The starting design is a 115-residue nanobody modelled against a DUF5753 domain-containing protein from Actinomycetes.

Target: MGVDVVLVRVERKGTSPKRRHARQVAVVLDTQDRFARLCVSSSLPMLSRADPYGTLVLTRQETNQFVSEVEAESVRSEDPELKDLLGEVLGLARCCEAQEGSELRLEGD

Starting nanobody: QVQLQESGGGLVQPGGSLRLSCAASGSTFSKFIFGWYRQPPGKQREWVATILVSGETVYADSVKGRFAISRDNAKNTVYLQMNDLKPEDTAVYYCNASNVGDESWGQGTQVTVSS

Numbering runs sequentially along each chain rather than following an antibody scheme. All structures here, and every gain, loss or neutral effect, are computed estimates rather than measurements.

The nanobody sits across helices and strands of the target. In CDR2, Val53 and Ser54 make backbone hydrogen bonds to the target's Glu88, Glu56 reaches Ala26 and Val27, Val58 rests on Leu7 and Cys95, and Tyr59 meets Arg9. The binder's Thr50 and framework Trp47 also cover Cys95. Its Lys31 and Asp61 form salt bridges with the target's Asp84 and Arg9, respectively, while Val100 in CDR3 lies against Ser74 and Leu90.

Each candidate carries substitutions in the nanobody and is compared with the parent, the best design so far.

## Candidate 1: positions 33 and 100

What do Ile33Glu and Val100Gln do together? The predicted effect is strongly negative, and no reliable pose emerges. In the parent, Ile33 of CDR1 grazes the target's Gly87, Glu88 and Gly91, while Val100 rests on Ser74 and Leu90. A new carboxylate might be repelled by Glu88, and glutamine may suit Leu90 poorly, but the two effects cannot be separated.

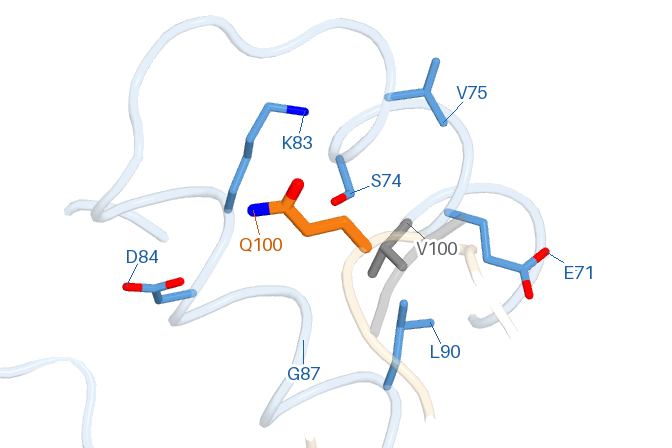
Val100Gln near the target's Ser74 and Leu90, with the old side chain gray, the new one orange and target residues blue. Only one of the repeated predictions is pictured each time, with dashes for its possible hydrogen bonds; the discussion ignores those that don't recur across predictions.

## Candidate 2: positions 33 and 58

How does Ile33Phe fare with Val58Trp? The pair is computed to be highly unfavorable, leaving the binder without a dependable placement. Ile33 lies by the target helix at Gly87 and Gly91, and Val58 fits against Leu7 and Cys95. Either aromatic ring could be too bulky for its site.

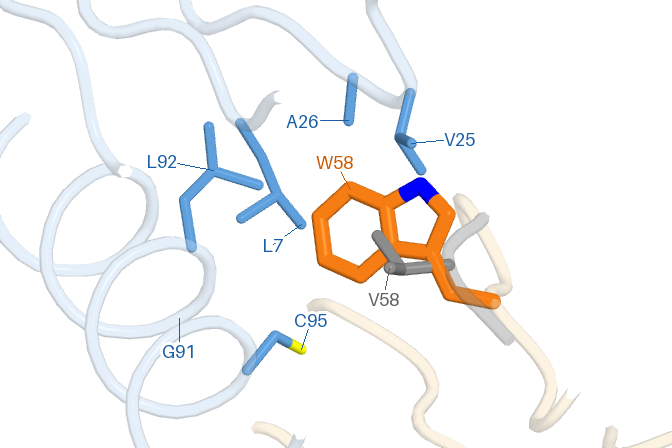
Val58Trp with the target's Leu7, Val25 and Cys95.

## Candidate 3: position 100

What follows from Val100Ala alone? Computed binding is essentially unchanged. Alanine touches the target's Lys83 in place of Ser74 and Leu90. Elsewhere, the binder's Asp61 gains a hydrogen bond to Gln99, while Trp47 loses contact with Gln99 and Tyr59 loses its bond to Arg9. Valine's packing here appears dispensable.

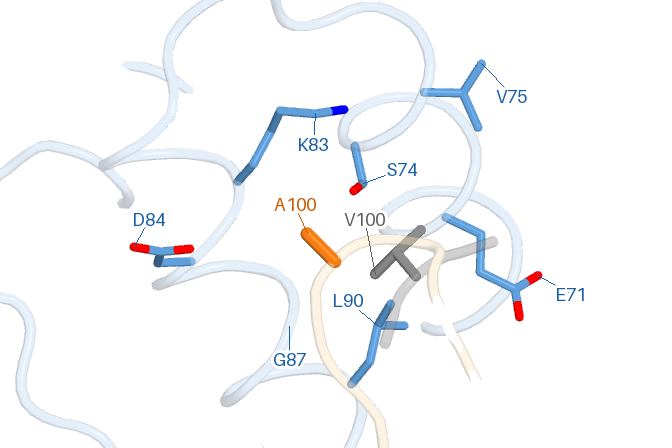
Val100Ala among the target's Ser74, Lys83 and Leu90.

## Candidate 4: positions 52 and 56

What happens with Leu52Arg and Glu56Arg in CDR2? Computed binding falls steeply, and the pose becomes uncertain. The parent's Leu52 lightly touches the target's Val28, Glu88, Gly91 and Leu92, and its Glu56 hydrogen-bonds to the Val27 backbone. Despite the nearby acid, these mostly nonpolar surroundings may accommodate long, charged side chains badly.

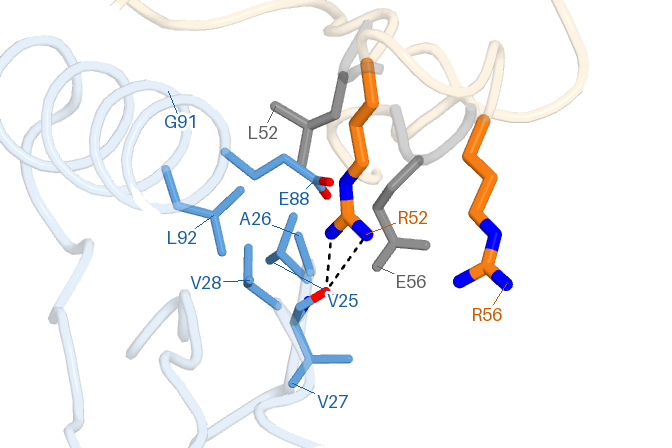
Leu52Arg and Glu56Arg beside the target's Val27, Val28, Glu88 and Leu92.

## Candidate 5: position 59

Does Tyr59Asp alter the prediction? Its computed effect is neutral. Both residues hydrogen-bond to the target's Arg9 through their backbone, which probably explains why exchanging a ring for a small acid matters so little.

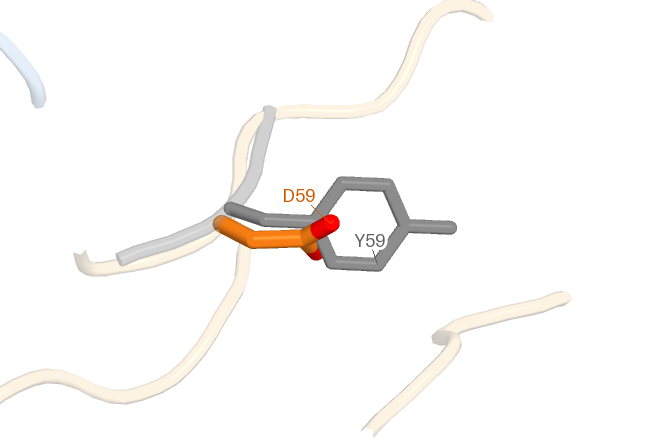
Tyr59Asp, with no target residue close enough to be drawn.

## Candidate 6: position 52

What comes of Leu52Val? The predicted effect is sharply negative, with no trustworthy pose. Valine remains hydrophobic but is shorter and branches closer to the backbone. Leucine's exact shape may be needed to reach the target's Val28, Gly91 and Leu92, or to support CDR2. Its light contacts alone would not suggest so large a loss.

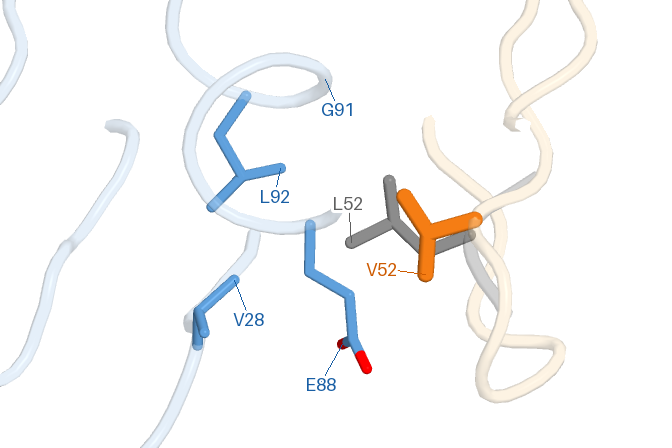
Leu52Val facing the target's Val28, Glu88, Gly91 and Leu92.

## Candidate 7: positions 52 and 59

How does Leu52Gly combine with Tyr59Asn? Computed binding drops far below the parent's, and the model finds no convincing arrangement. Glycine removes the side chain facing the target's Gly91 and Leu92. Since position 59 bonds to Arg9 through its backbone and tolerated aspartate, the loss of leucine is the likelier cause.

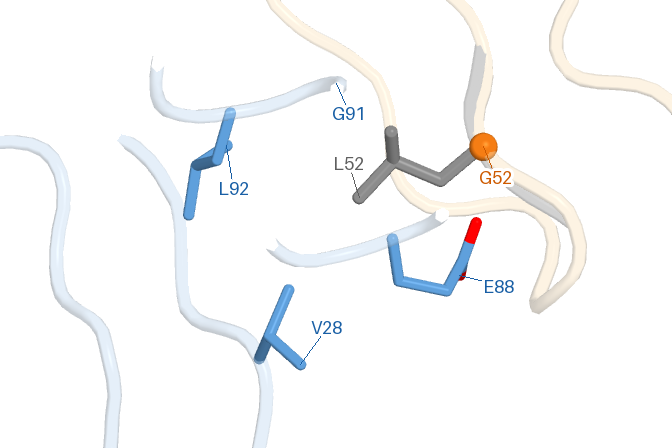
Leu52Gly laid onto the parent's pose, near the target's Val28, Glu88, Gly91 and Leu92.

## Candidate 8: position 53

What is the effect of Val53Leu? Predicted binding holds level. Leucine keeps the backbone bond and packing with the target's Glu88 and extends to Asp84. The binder's Val100 picks up Glu71, while Val58 loses Leu7. Extra hydrocarbon against acidic residues seems to offer little.

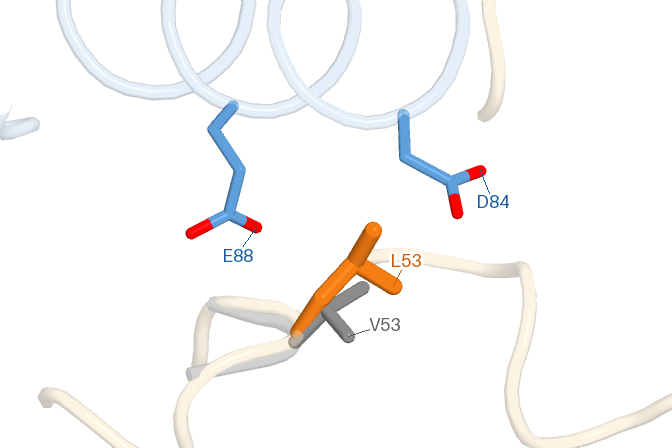
Val53Leu alongside the target's Asp84 and Glu88.

## Candidate 9: position 56

Where does Glu56Tyr leave the design? It is computed to be unfavorable. Tyrosine lies against the target's Ala26 and Val27 but gives up glutamate's hydrogen bond to the Val27 backbone. The binder's Asp61 gains a bond to Gln99. A large, rigid ring may fit this strand too poorly to make up for the lost bond.

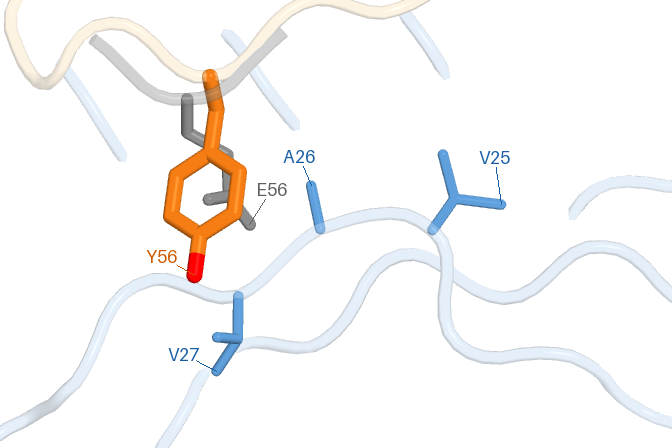
Glu56Tyr by the target's Val25, Ala26 and Val27.

## Candidate 10: positions 52 and 59

What results from Leu52Tyr with Tyr59Thr? The predicted effect is heavily negative, and the docking is unreliable. Threonine could in principle keep the backbone bond to the target's Arg9. Suspicion therefore falls on the new tyrosine, which may crowd the space by Gly91 and Leu92 that leucine occupied.

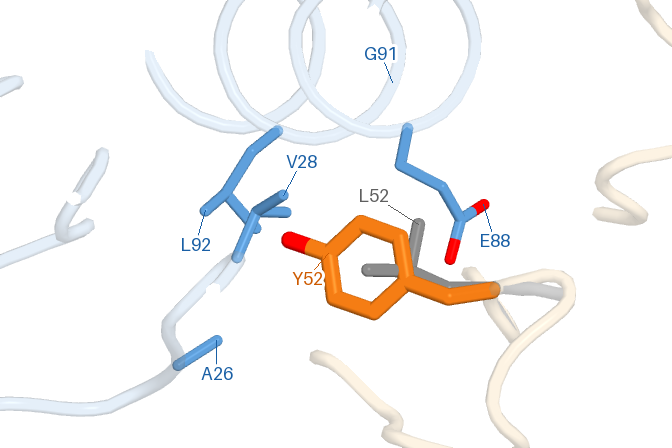
Leu52Tyr laid onto the parent's pose, with the target's Val28, Glu88, Gly91 and Leu92.

## Candidate 11: positions 52 and 56

How do Leu52His and Glu56Leu perform? Together they are computed to be very unfavorable, and no pose can be trusted. Histidine brings a polar ring to the site near the target's Val28 and Leu92, while leucine cannot make glutamate's bond to Val27. The result fits a sensitive position 52, though it does not isolate it.

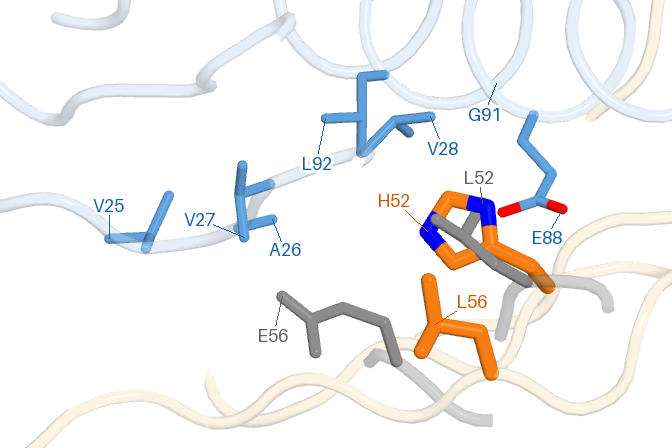
Leu52His and Glu56Leu near the target's Ala26, Val27, Val28 and Leu92.

## Candidate 12: positions 52 and 56

What about Leu52Phe with Glu56Tyr? Computed binding goes down drastically, with no well-defined pose. Tyr56, beside the target's Ala26 and Val27, cost less on its own, so phenylalanine probably adds to the damage. Being hydrophobic does not seem sufficient for the site next to Gly91 and Leu92.

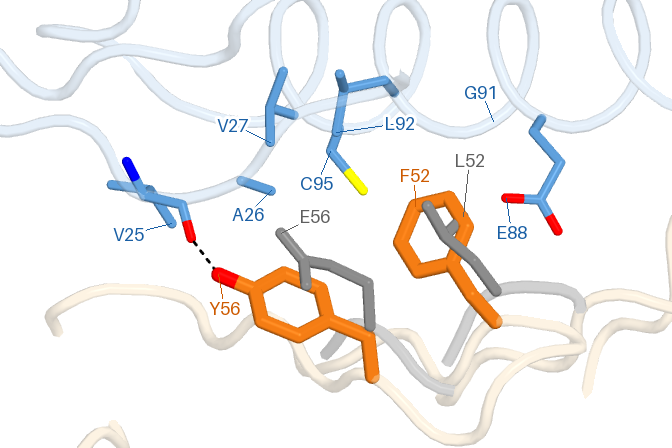
Leu52Phe and Glu56Tyr with the target's Ala26, Val27, Gly91 and Leu92.

## Candidate 13: position 56

What does Glu56Gln change? Computed binding goes up, and this candidate becomes the parent. Glutamine preserves the packing on the target's Ala26 and the hydrogen bond to the Val27 backbone. It plausibly helps by keeping glutamate's shape without the cost of partly burying a charge. The binder's Asp61 also gains a bond to Gln99, but that occurred in candidates 3 and 9 without a net benefit.

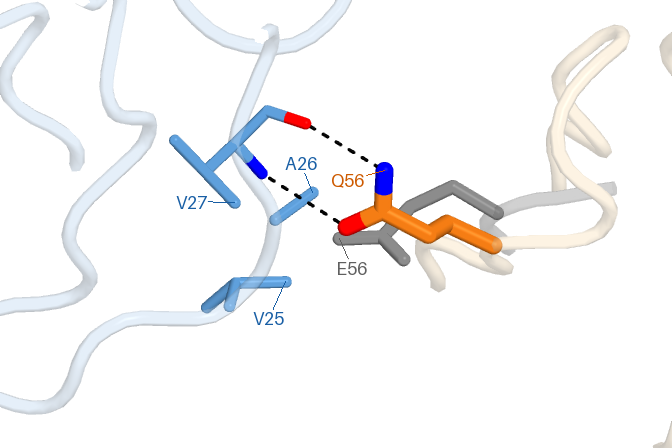
Glu56Gln against the target's Val25, Ala26 and Val27.

## Candidate 14: position 56

How does Gln56Leu compare with the new parent? The predicted effect is negligible, so Gln56 stays. Leucine still contacts the target's Ala26 but drops the Val27 bond. Packing on the target's Glu88 shifts from Ile33 and Val53 to Leu52, which loses Leu92. The binder also gains a hydrogen bond from Ser54 to Glu88 and a salt bridge from Asp61 to Arg23. The Val27 bond thus looks replaceable when the side chain is uncharged and of moderate size.

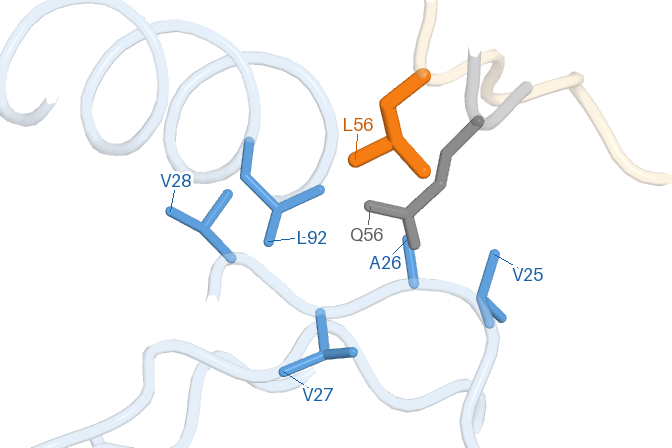
Gln56Leu beside the target's Ala26, Val27 and Val28.

## Candidate 15: positions 58 and 98

What happens when Val58Ile accompanies Ser98Phe? The predicted effect is positive, and both are carried forward. Isoleucine keeps the parent's contacts with the target's Leu7, Val25 and Cys95 and adds Ala26. In CDR3, serine had no consistent partner, whereas phenylalanine settles on Leu90 and Arg94. The binder's Ser54 and Asn96 gain hydrogen bonds to Glu88 and Arg94, respectively, while Ile33 loses packing on Glu88 and Leu52 on Leu92. Fuller coverage of nonpolar surface is a plausible reason, but neither substitution can be credited alone.

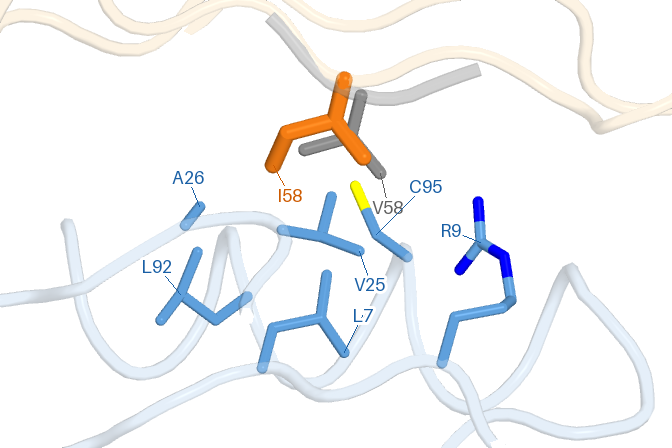
Val58Ile among the target's Leu7, Val25, Ala26 and Cys95.

## Candidate 16: positions 33 and 53

What do Ile33Val and Val53Ala produce? Computed binding stays about where it was, and the parent is retained. Valine brushes the target's Gly87, Glu88 and Gly91 as isoleucine did. Alanine loses packing on Glu88 but keeps the backbone bond, apparently the more important interaction. The binder's Val100 gains contact with Leu90, and Tyr59 loses its bond to Arg9.

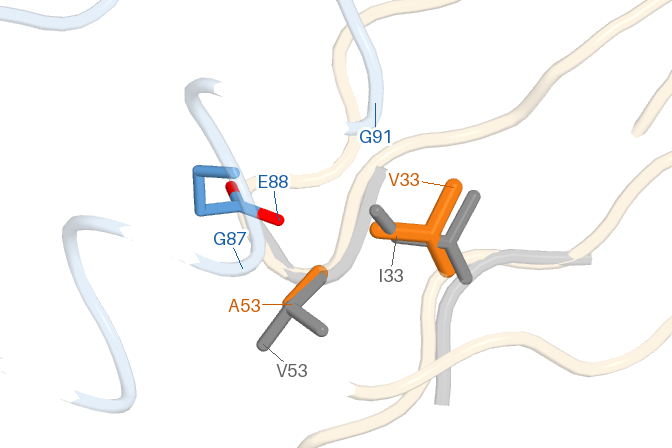
Ile33Val and Val53Ala near the target's Gly87, Glu88 and Gly91.

## What the target asks of a binder

The best design is candidate 15, carrying Glu56Gln, Val58Ile and Ser98Phe. Its predicted binding is far better than that of the start, and its interface is modelled with confidence.

Final nanobody: QVQLQESGGGLVQPGGSLRLSCAASGSTFSKFIFGWYRQPPGKQREWVATILVSGQTIYADSVKGRFAISRDNAKNTVYLQMNDLKPEDTAVYYCNAFNVGDESWGQGTQVTVSS

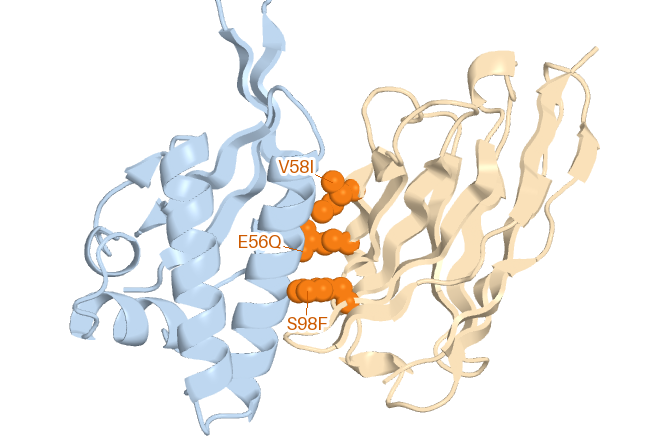
The final complex, with the target pale blue, the binder pale orange and the side chains that differ from the start as orange spheres.

The predictions favor an interface centered on CDR2. Keep leucine at binder position 52, facing the target's Gly91: every candidate that replaced it lost its pose, although only valine was tested alone. At 56, they favor an uncharged, medium-sized residue such as glutamine or leucine against Ala26. They also favor Ile58, on the patch formed by Leu7, Val25, Ala26 and Cys95, together with Phe98 on Leu90 and Arg94.

Around this core, the binder's Trp47 and Thr50 cover Cys95, and its Lys31, Asp61 and Glu103 pair with the target's Asp84, Arg9 and Arg94, respectively. These residues were never varied, so their importance is inferred from the model. Binder positions 53 and 59, which bond through their backbones, tolerate some change, as does position 100.

The predictions argue against any of the tested replacements for Leu52 and against tyrosine at 56. Glutamate at 33, arginine at 56 and aromatic rings at 33 or 58 also deserve caution, though each was seen only alongside another substitution.